The target is a glycosyltransferase from Sulfolobaceae.

Target sequence: MTSICVYGTVFNNVNTVEESIKSVWSPDYDIVIVDNYSKDGTYEKLMELKKEYNLKVYRLRSSRGKGRAYALEQCPENSITAYFDLDTYYNQNFHITIKSGLKELVIFGPVMTYINSKEDILKSGNWKDLNYGEDIEFLSRQKISITFPLIIGKNEDVITNNLFIEREKRYAKFWKIRMLKNVIDIYRGLAIKYSDLISIYPYVKKYGIILYFLYLLSKVKGQI

Starting minibinder sequence: SEPVSLNGMRVFAVENYGEDPEKQKQAMRKTLSKLPIETAIKVLKFLLQVLPTLEQFTEKDKKYLKKAIEALIEILEEEAQ

Here is the predicted structure of the unmutated complex.
């Protein structure tokens, strides 16, 4: 059985980190987390959870990309890896995916991940020191043999009724424009089909016509 | 070449051959021929496990697709020996 390593980076997610870790936990996985010197109690919570969930916890002042790169480097050399976010609650499909034995696999949707061996990721190039578009940039350099629009989790802010749109507001001053750019970038970076997008974004029905138009625009530029 | 889209493969099979598992099987086999046989078997087993969670398909569509996937797994496993 090939070893499995789930890795991620975190900054100021004290309210979600425990449930997120529980949702990805298995006795069969290594879990590697890089804390970006959180100031809200996240690191302290991770240290409380470390022994119970057999976590490997590191600290590094970093972008999201650099944090993921460092976390990946700490995974076992022969591991199949999947990245995760510590503000996200993962479901059973996440576990089915990483246990499938598949590689060079992109799961995309509201929650994304990429399944491949540590060795092959490092051959194609590790995560770069970026805070915006770090995942699209990373995926653009990786070998992708299989794509699947699958719901593997949800982002959750347990204190407030935060939806995907509200999450985008927190990270971008012009959130509507950022949402549209994200959709275009996903279409272009992952070479996805319109039917794939529709199957995983039922929660953005009011953007359905806009999503189709953005799909058409992404095809005008073509594949890189 | 282009990645294999697992949703595209399923949607095509269901929309064109929804009550004909044999034709669904043939269509999926053609798409999966782009992958090594061992990988194709893993894809089919993976699809079988996640199929119950796919909300865009009716239970009837899932029933027929399940039969097609199971049959194709058996064929490919024999070919891989």
């Amino acid at each position: 059985m090939t070893s499995i390593c789930v890795y991620g980076t975190v900054f100021n997610n004290v309210n979600t980190v425990e449930e997120s870790i529980k949702s990805v936990w298995s006795p069969d996985y290594d879990i590697v987390i890089v804390d970006n010197y959180s100031k809200d109690g996240t690191y302290e919570k991770l240290m409380e959870l470390k022994k119970e969930y057999n976590l490997k916890v590191y600290r590094l002042r970093s972008s999201r990309g650099k944090g993921r790169a460092y976390a990946l480097e700490q995974c076992p050399e022969n591991s199949i890896t999947a990245y995760f976010d510590l503000d996200t609650y993962y479901n059973q499909n996440f576990h089915i995916t990483i246990k499938s034995g598949l590689k060079e696999l992109v799961i995309f949707g509201p929650v994304m991940t990429y399944i491949n061996s540590k060795e092959d990721i490092l051959k194609s190039g590790n995560w770069k020191d970026l805070n915006y578009g770090e995942d699209i940039e990373f995926l653009s350099r990786q070998k992708i043999s299989i794509t699947f629009p699958l719901i593997i989790g949800k982002n959750e802010d347990v204190i407030t009724n935060n939806l995907f749109i509200e999450r985008e507001k927190r990270y971008a001053k012009f959130w509507k424009i950022r949402m549209l750019k994200n959709v275009i970038d996903i279409y272009r970076g992952l070479a996805i089909k319109y039917s794939d997008l529709i199957s995983i974004y039922p929660y953005v029905k009011k953007y359905g016509i806009i999503l189709y138009f953005l799909y058409l625009l992404s095809k005008v530029k073509g594949q890189i | 070449s282009e990645p294999v889209s697992l949703n595209g493969m399923r949607v095509f099979a269901v929309e064109n051959y929804g009550e004909d598992p044999e034709k669904q099987k043939q269509a999926m086999r053609k798409t999966l021929s782009k992958l090594p046989i061992e990988t194709a078997i893993k894809v089919l087993k993976f699809l079988l496990q996640v199929l119950p969670t796919l909300e865009q398909f009716t239970e009837k569509d899932k029933k027929y697709l399940k039969k097609a996937i199971e049959a194709l797994i058996e064929i490919l496993e024999e070919e891989a020996q």

Every structure and outcome here comes from a computational model, so the effects are plausible predictions that no experiment has checked.

The first design swaps the binder's leucine 72 to glycine. Leu72 sits in the fourth helix and has no steady contact with the target. The modelled interface deteriorates. Gly72 makes no contact either, and the binder's Leu35 loses its hold on the target's Ile146. Glycine favors helices poorly and leaves a gap where leucine was, so the cost probably comes through the binder's own fold.

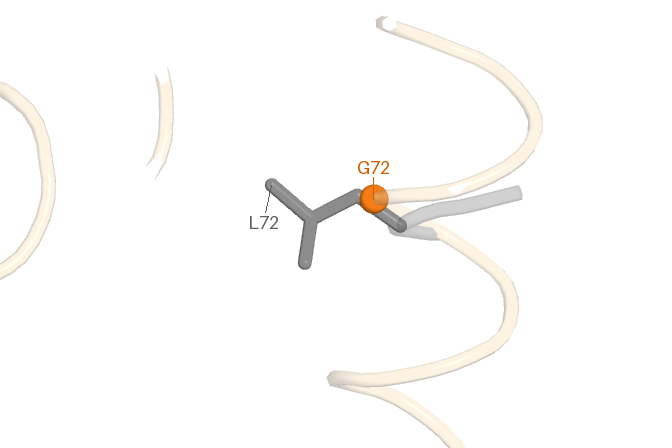
Leucine 72 to glycine, with the old side chain gray and the new one orange; target residues, blue in these close-ups, are too distant to appear here. These views use one predicted model apiece and draw its polar contacts as dashes; the discussion ignores those that don't recur across predictions.

Still working from the starting binder, the next design changes phenylalanine 12 to aspartate. This first-helix residue also has no lasting contact with the target. The modelled interface deteriorates sharply, and the binder no longer finds a reliable placement. Contacts do not explain this, though the ring may support the binder's core in a way that a small, charged group cannot.

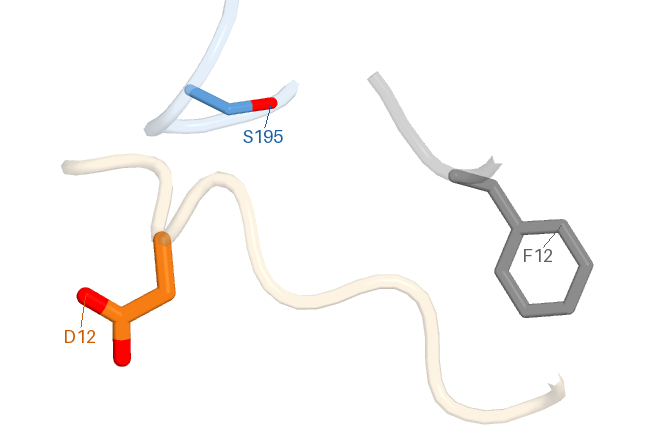
Phenylalanine 12 to aspartate, overlaid on the earlier pose, near the target's Ser195.

Leucine 6 to isoleucine alters a first-helix residue that lies against the target's Ile146 and Phe148 and forms a backbone hydrogen bond with its Thr147. Here the modelled interface deteriorates. Ile6 keeps all these contacts, and the binder's Lys42 even gains a hydrogen bond to the backbone of the target's Gly101. The cause is therefore unclear; isoleucine branches closer to the backbone and may fit less comfortably.

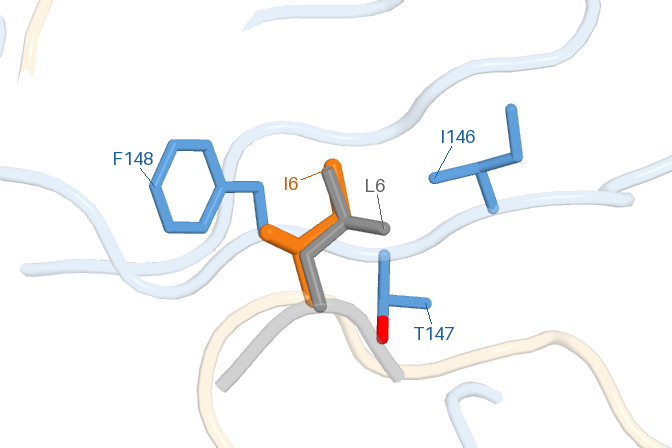
Leucine 6 to isoleucine beside the target's Ile146, Thr147 and Phe148.

In the binder's third helix, threonine 53 to valine replaces a residue that both touches the target's Asn93 and hydrogen bonds to it. The result is a steep deterioration of the modelled interface, with no dependable pose. Valine has nearly the shape of threonine but carries a methyl in place of the hydroxyl, which suggests that the polar link to Asn93 is what matters.

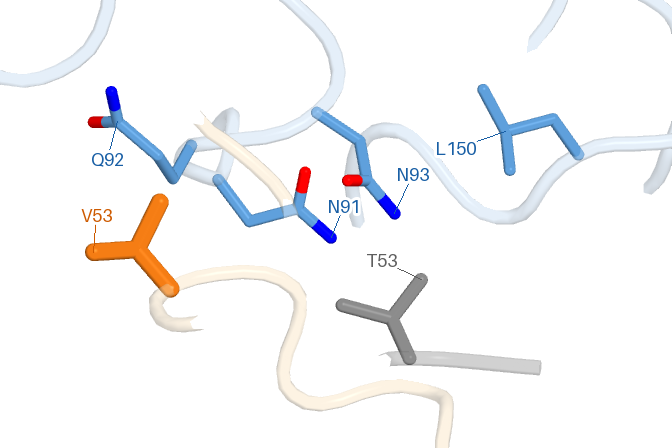
Threonine 53 to valine, overlaid on the earlier pose, with the target's Asn91, Gln92, Asn93 and Leu150.

The next design combines two binder swaps, arginine 10 to glycine and valine 50 to tyrosine. Arg10, in the first helix, only grazes the target's Phe148, while Val50, in the third, nestles among the target's Asn93, Ile96, Phe148 and Leu150. The modelled interface deteriorates severely, leaving the binder's position uncertain. Tyrosine may be too large for that space, or glycine may loosen the first helix; the two effects cannot be separated.

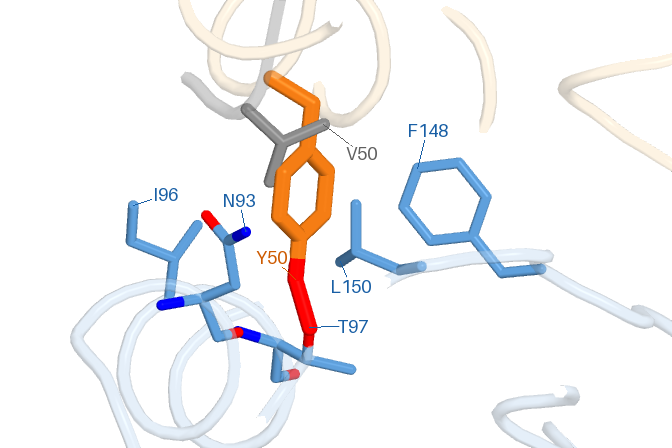
Valine 50 to tyrosine among the target's Asn93, Ile96, Thr97, Phe148 and Leu150.

Another pair changes the binder's asparagine 7 to lysine and leucine 47 to phenylalanine. Asn7, in the first helix, rests on the target's Pro149 and hydrogen bonds to its Asp196; Leu47, in the third, meets the target's Phe148. With both swaps, the modelled interface deteriorates. Phe47 still reaches Phe148, but Lys7 holds no steady contact, despite a charge that might suit Asp196. The binder shifts, its Pro3 leaving the target's Thr147 and its Leu35 leaving the target's Ile146. Either larger side chain could be responsible.

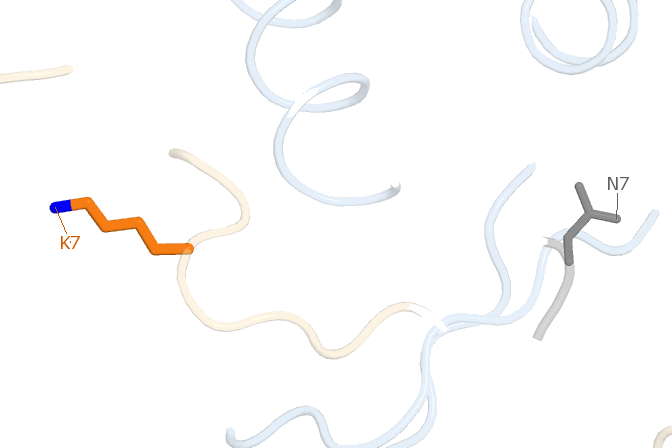
Asparagine 7 to lysine, with the old binder overlaid on the new pose and no target residue near enough to draw.

Leucine 35 to tyrosine changes a binder loop residue that leans on the target's Ile146. The modelled interface deteriorates. Tyr35 forms a hydrogen bond to the backbone of the target's Ser145 but gives up the Ile146 contact. The new bond apparently does not compensate for a bulkier, more polar side chain at this spot.

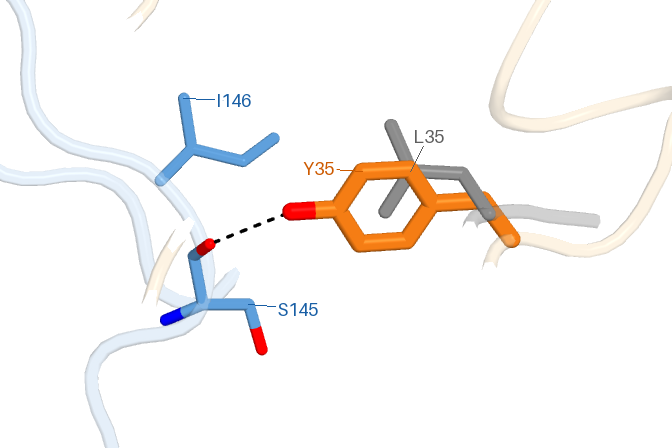
Leucine 35 to tyrosine next to the target's Ser145 and Ile146.

Phenylalanine 46 to aspartate targets the middle of the binder's third helix, where the ring spans the target's Ile96, Thr97, Ser100, Leu102, Phe148 and Leu150. A large deterioration of the modelled interface follows, and no convincing pose emerges. This patch is mostly hydrophobic, so aspartate would probably leave it unfilled while burying a charge without a partner.

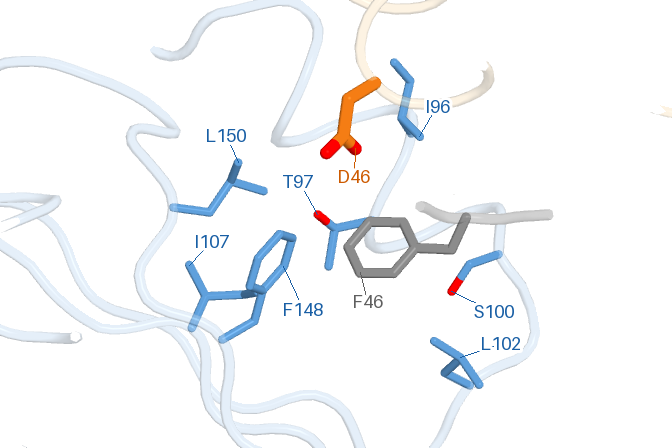
Phenylalanine 46 to aspartate, overlaid on the earlier pose, facing the target's Ile96, Leu102, Ile107, Phe148 and Leu150.

The following design swaps the binder's asparagine 7 to glutamine, revisiting the contacts with the target's Pro149 and Asp196. The modelled interface deteriorates greatly, and the binder fails to settle in a trustworthy position. Glutamine offers the same amide on a side chain one carbon longer. Together with the lysine design, this suggests that the site needs asparagine's short reach.

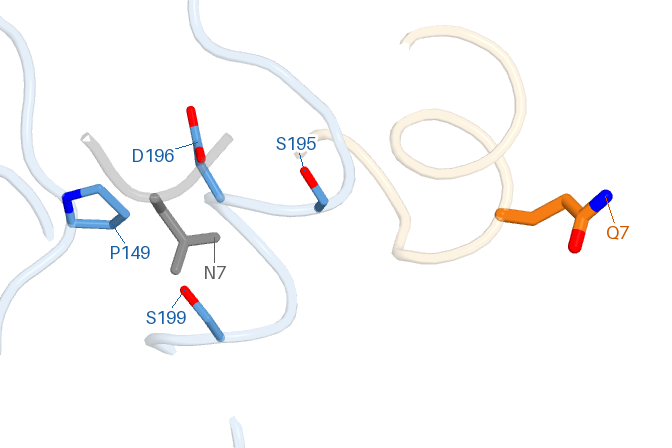
Asparagine 7 to glutamine, overlaid on the earlier pose, with the target's Pro149, Ser195, Asp196 and Ser199.

In the binder's opening loop, proline 3 to serine removes a ring that lies along the target's Ile144, Ser145 and Thr147. The modelled interface deteriorates heavily. Ser3 keeps the first two contacts but loses Thr147, and the binder's Leu35 comes away from the target's Ile146. Proline's rigidity may hold the neighboring binder residue, Val4, in place for its backbone hydrogen bonds with the target's Ser145 and Thr147.

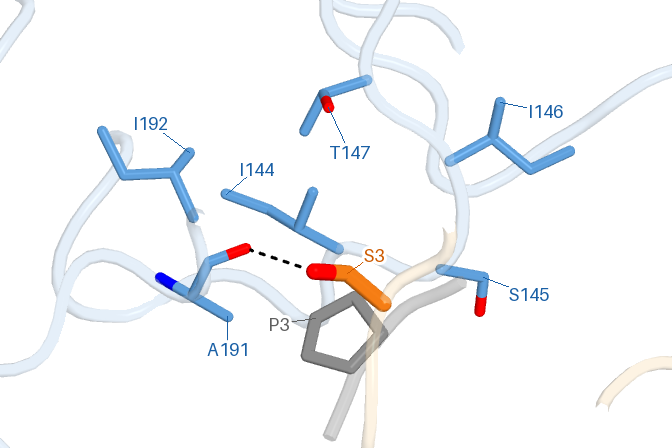
Proline 3 to serine along the target's Ile144, Ser145, Ile146 and Thr147.

Phenylalanine 46 to methionine returns to the binder ring that covers the hydrophobic patch around the target's Leu102 and Phe148. The modelled interface is essentially unchanged, and the starting binder remains the running best. Met46 touches the target's Thr97, Ser100, Leu102 and Phe148, though no longer Ile96 or Leu150. Set beside the aspartate result, this implies that a sizeable nonpolar side chain matters more than aromaticity.

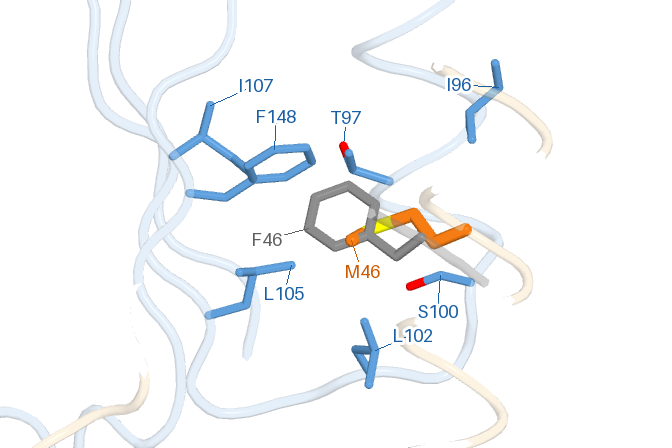
Phenylalanine 46 to methionine among the target's Ile96, Thr97, Ser100, Leu102 and Phe148.

The next design pairs glutamine 24 to methionine, in the binder's second helix, with isoleucine 75 to glutamate, in its fourth. Neither original residue steadily touches the target. The modelled interface improves, and this design becomes the running best, with both swaps carried forward. The new residues make no steady target contact either, so the contacts offer no explanation. Both are good helix formers and might steady the fold, but neither can be credited alone.

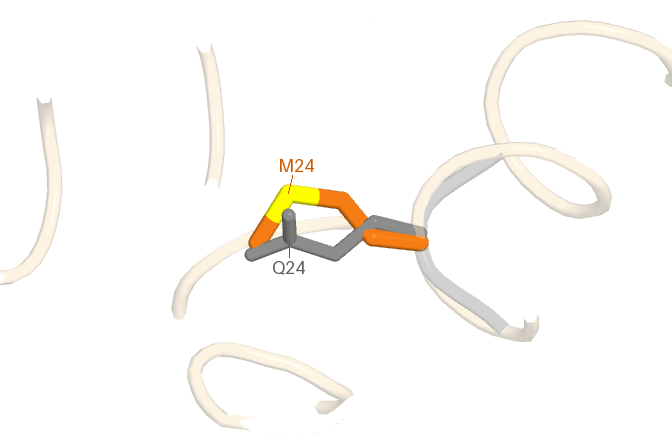
Glutamine 24 to methionine, with the old binder overlaid on the new pose and no target residue within drawing range.

On that background, valine 43 to alanine trims a third-helix binder residue that touches the target's Leu102. The modelled interface improves, so Ala43 joins the running best. It still meets Leu102, while the binder's Phe46 now reaches the target's Ile107. The target's Phe148 gains a contact from the binder's Asn7 and loses one from its Arg10. A smaller side chain that suits helices well may let this helix sit more snugly.

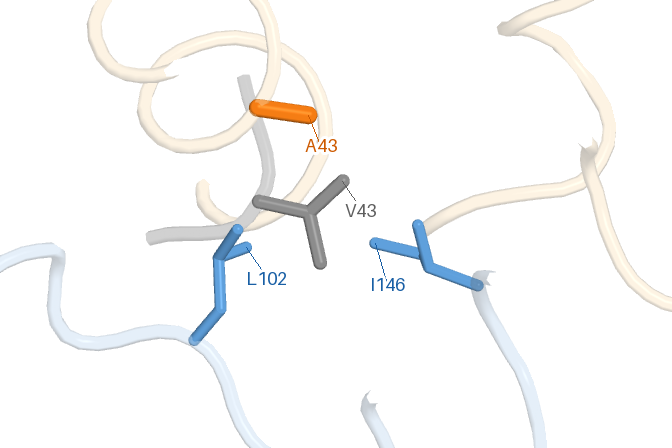
Valine 43 to alanine near the target's Leu102 and Ile146.

Proline 3 to aspartate, made on the new running best, again changes the binder residue lying on the target's Ile144, Ser145 and Thr147. This time the modelled interface deteriorates. Asp3 retains those contacts, but the pose moves: the binder's Asn7 loses its hydrogen bond to the target's Asp196, and its Phe46 withdraws from the target's Ile107. As with serine, a more flexible opening loop may position the binder less well.

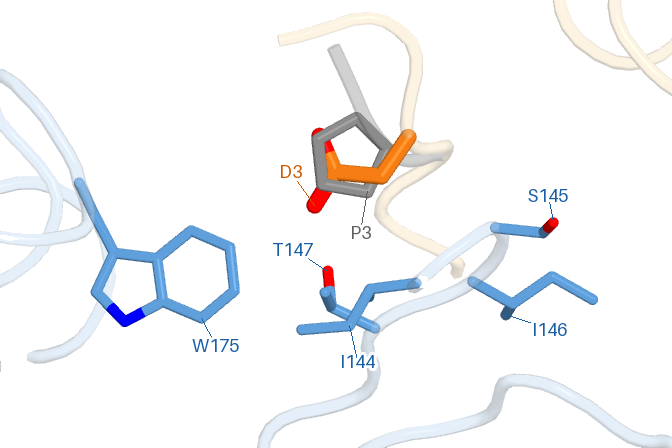
Proline 3 to aspartate, with the old binder overlaid on the new pose, beside the target's Ile144, Ser145, Thr147 and Trp175.

Two binder loop swaps then come together, serine 5 to alanine and leucine 35 to tyrosine. Ser5 hydrogen bonds to the target's Asp196, and Leu35 touches its Ile146. Against the running best, the modelled interface deteriorates substantially. Ala5 cannot make the bond and merely brushes the target's Thr147, Gly189 and Ala191. Tyr35 bonds to the backbone of the target's Ser145 and here keeps Ile146 too. The binder's Arg10 regains the target's Phe148, but its Ala43 and Phe46 lose the target's Leu102 and Ile107, respectively. The missing hydroxyl is a plausible cause, although Tyr35 was unfavorable alone and may share responsibility.

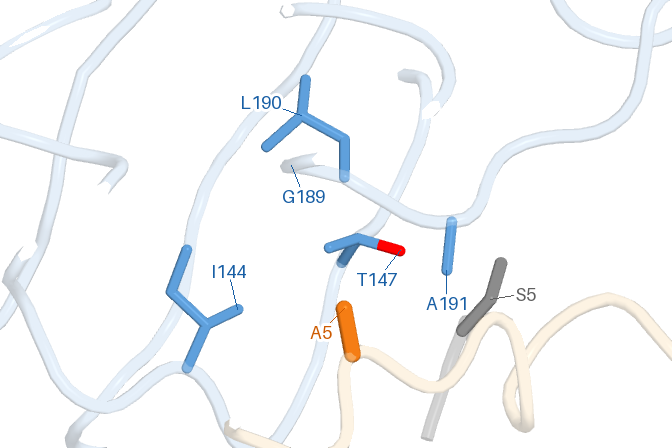
Serine 5 to alanine, with the old binder overlaid on the new pose, near the target's Thr147, Gly189 and Ala191.

The best design overall carries glutamine 24 to methionine, valine 43 to alanine and isoleucine 75 to glutamate. Its modelled interface is confidently predicted and greatly improved over the start.

Final sequence: SEPVSLNGMRVFAVENYGEDPEKMKQAMRKTLSKLPIETAIKALKFLLQVLPTLEQFTEKDKKYLKKAIEALIEELEEEAQ

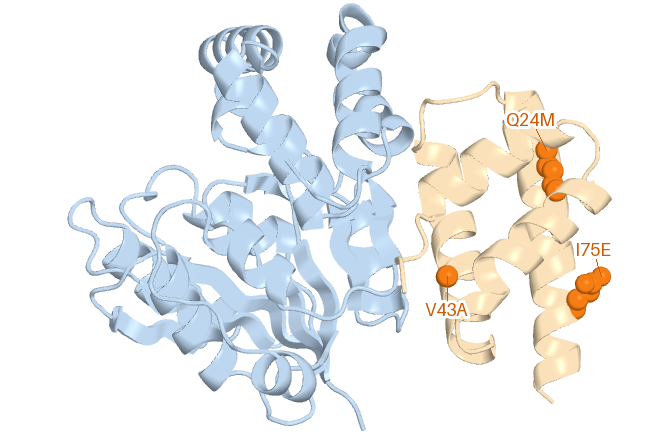
The final complex, with the target pale blue, the binder pale orange and the side chains that differ from the start as orange spheres.

The predictions favor a binder that pairs its backbone with the target's Ser145 and Thr147 and covers the hydrophobic surface around the target's Phe148. In the binder, Val4 and Leu6 supply the backbone bonds, with rigid Pro3 beside them and leucine preferred to isoleucine at position 6. The third helix provides most of the cover, through a large nonpolar residue at 46 (phenylalanine or methionine), a small one at 43, and Leu47 and Val50, followed by Leu54 in the adjoining loop. Leucine is favored over tyrosine at binder position 35, against the target's Ile146.

Around this surface, the predictions favor short polar side chains: the binder's Ser5 and Asn7 for the target's Asp196, and the binder's Thr53 for the target's Asn93. They argue against a negative charge at binder position 46, a longer side chain at 7 and loss of the hydroxyl at 53. Extra bulk at 47 or 50 and alanine at 5 are also suspect, though each was tried only alongside another swap. Away from the target, the predictions favor keeping the binder's Phe12 and Leu72, which probably support its fold, along with the Met24 and Glu75 pair.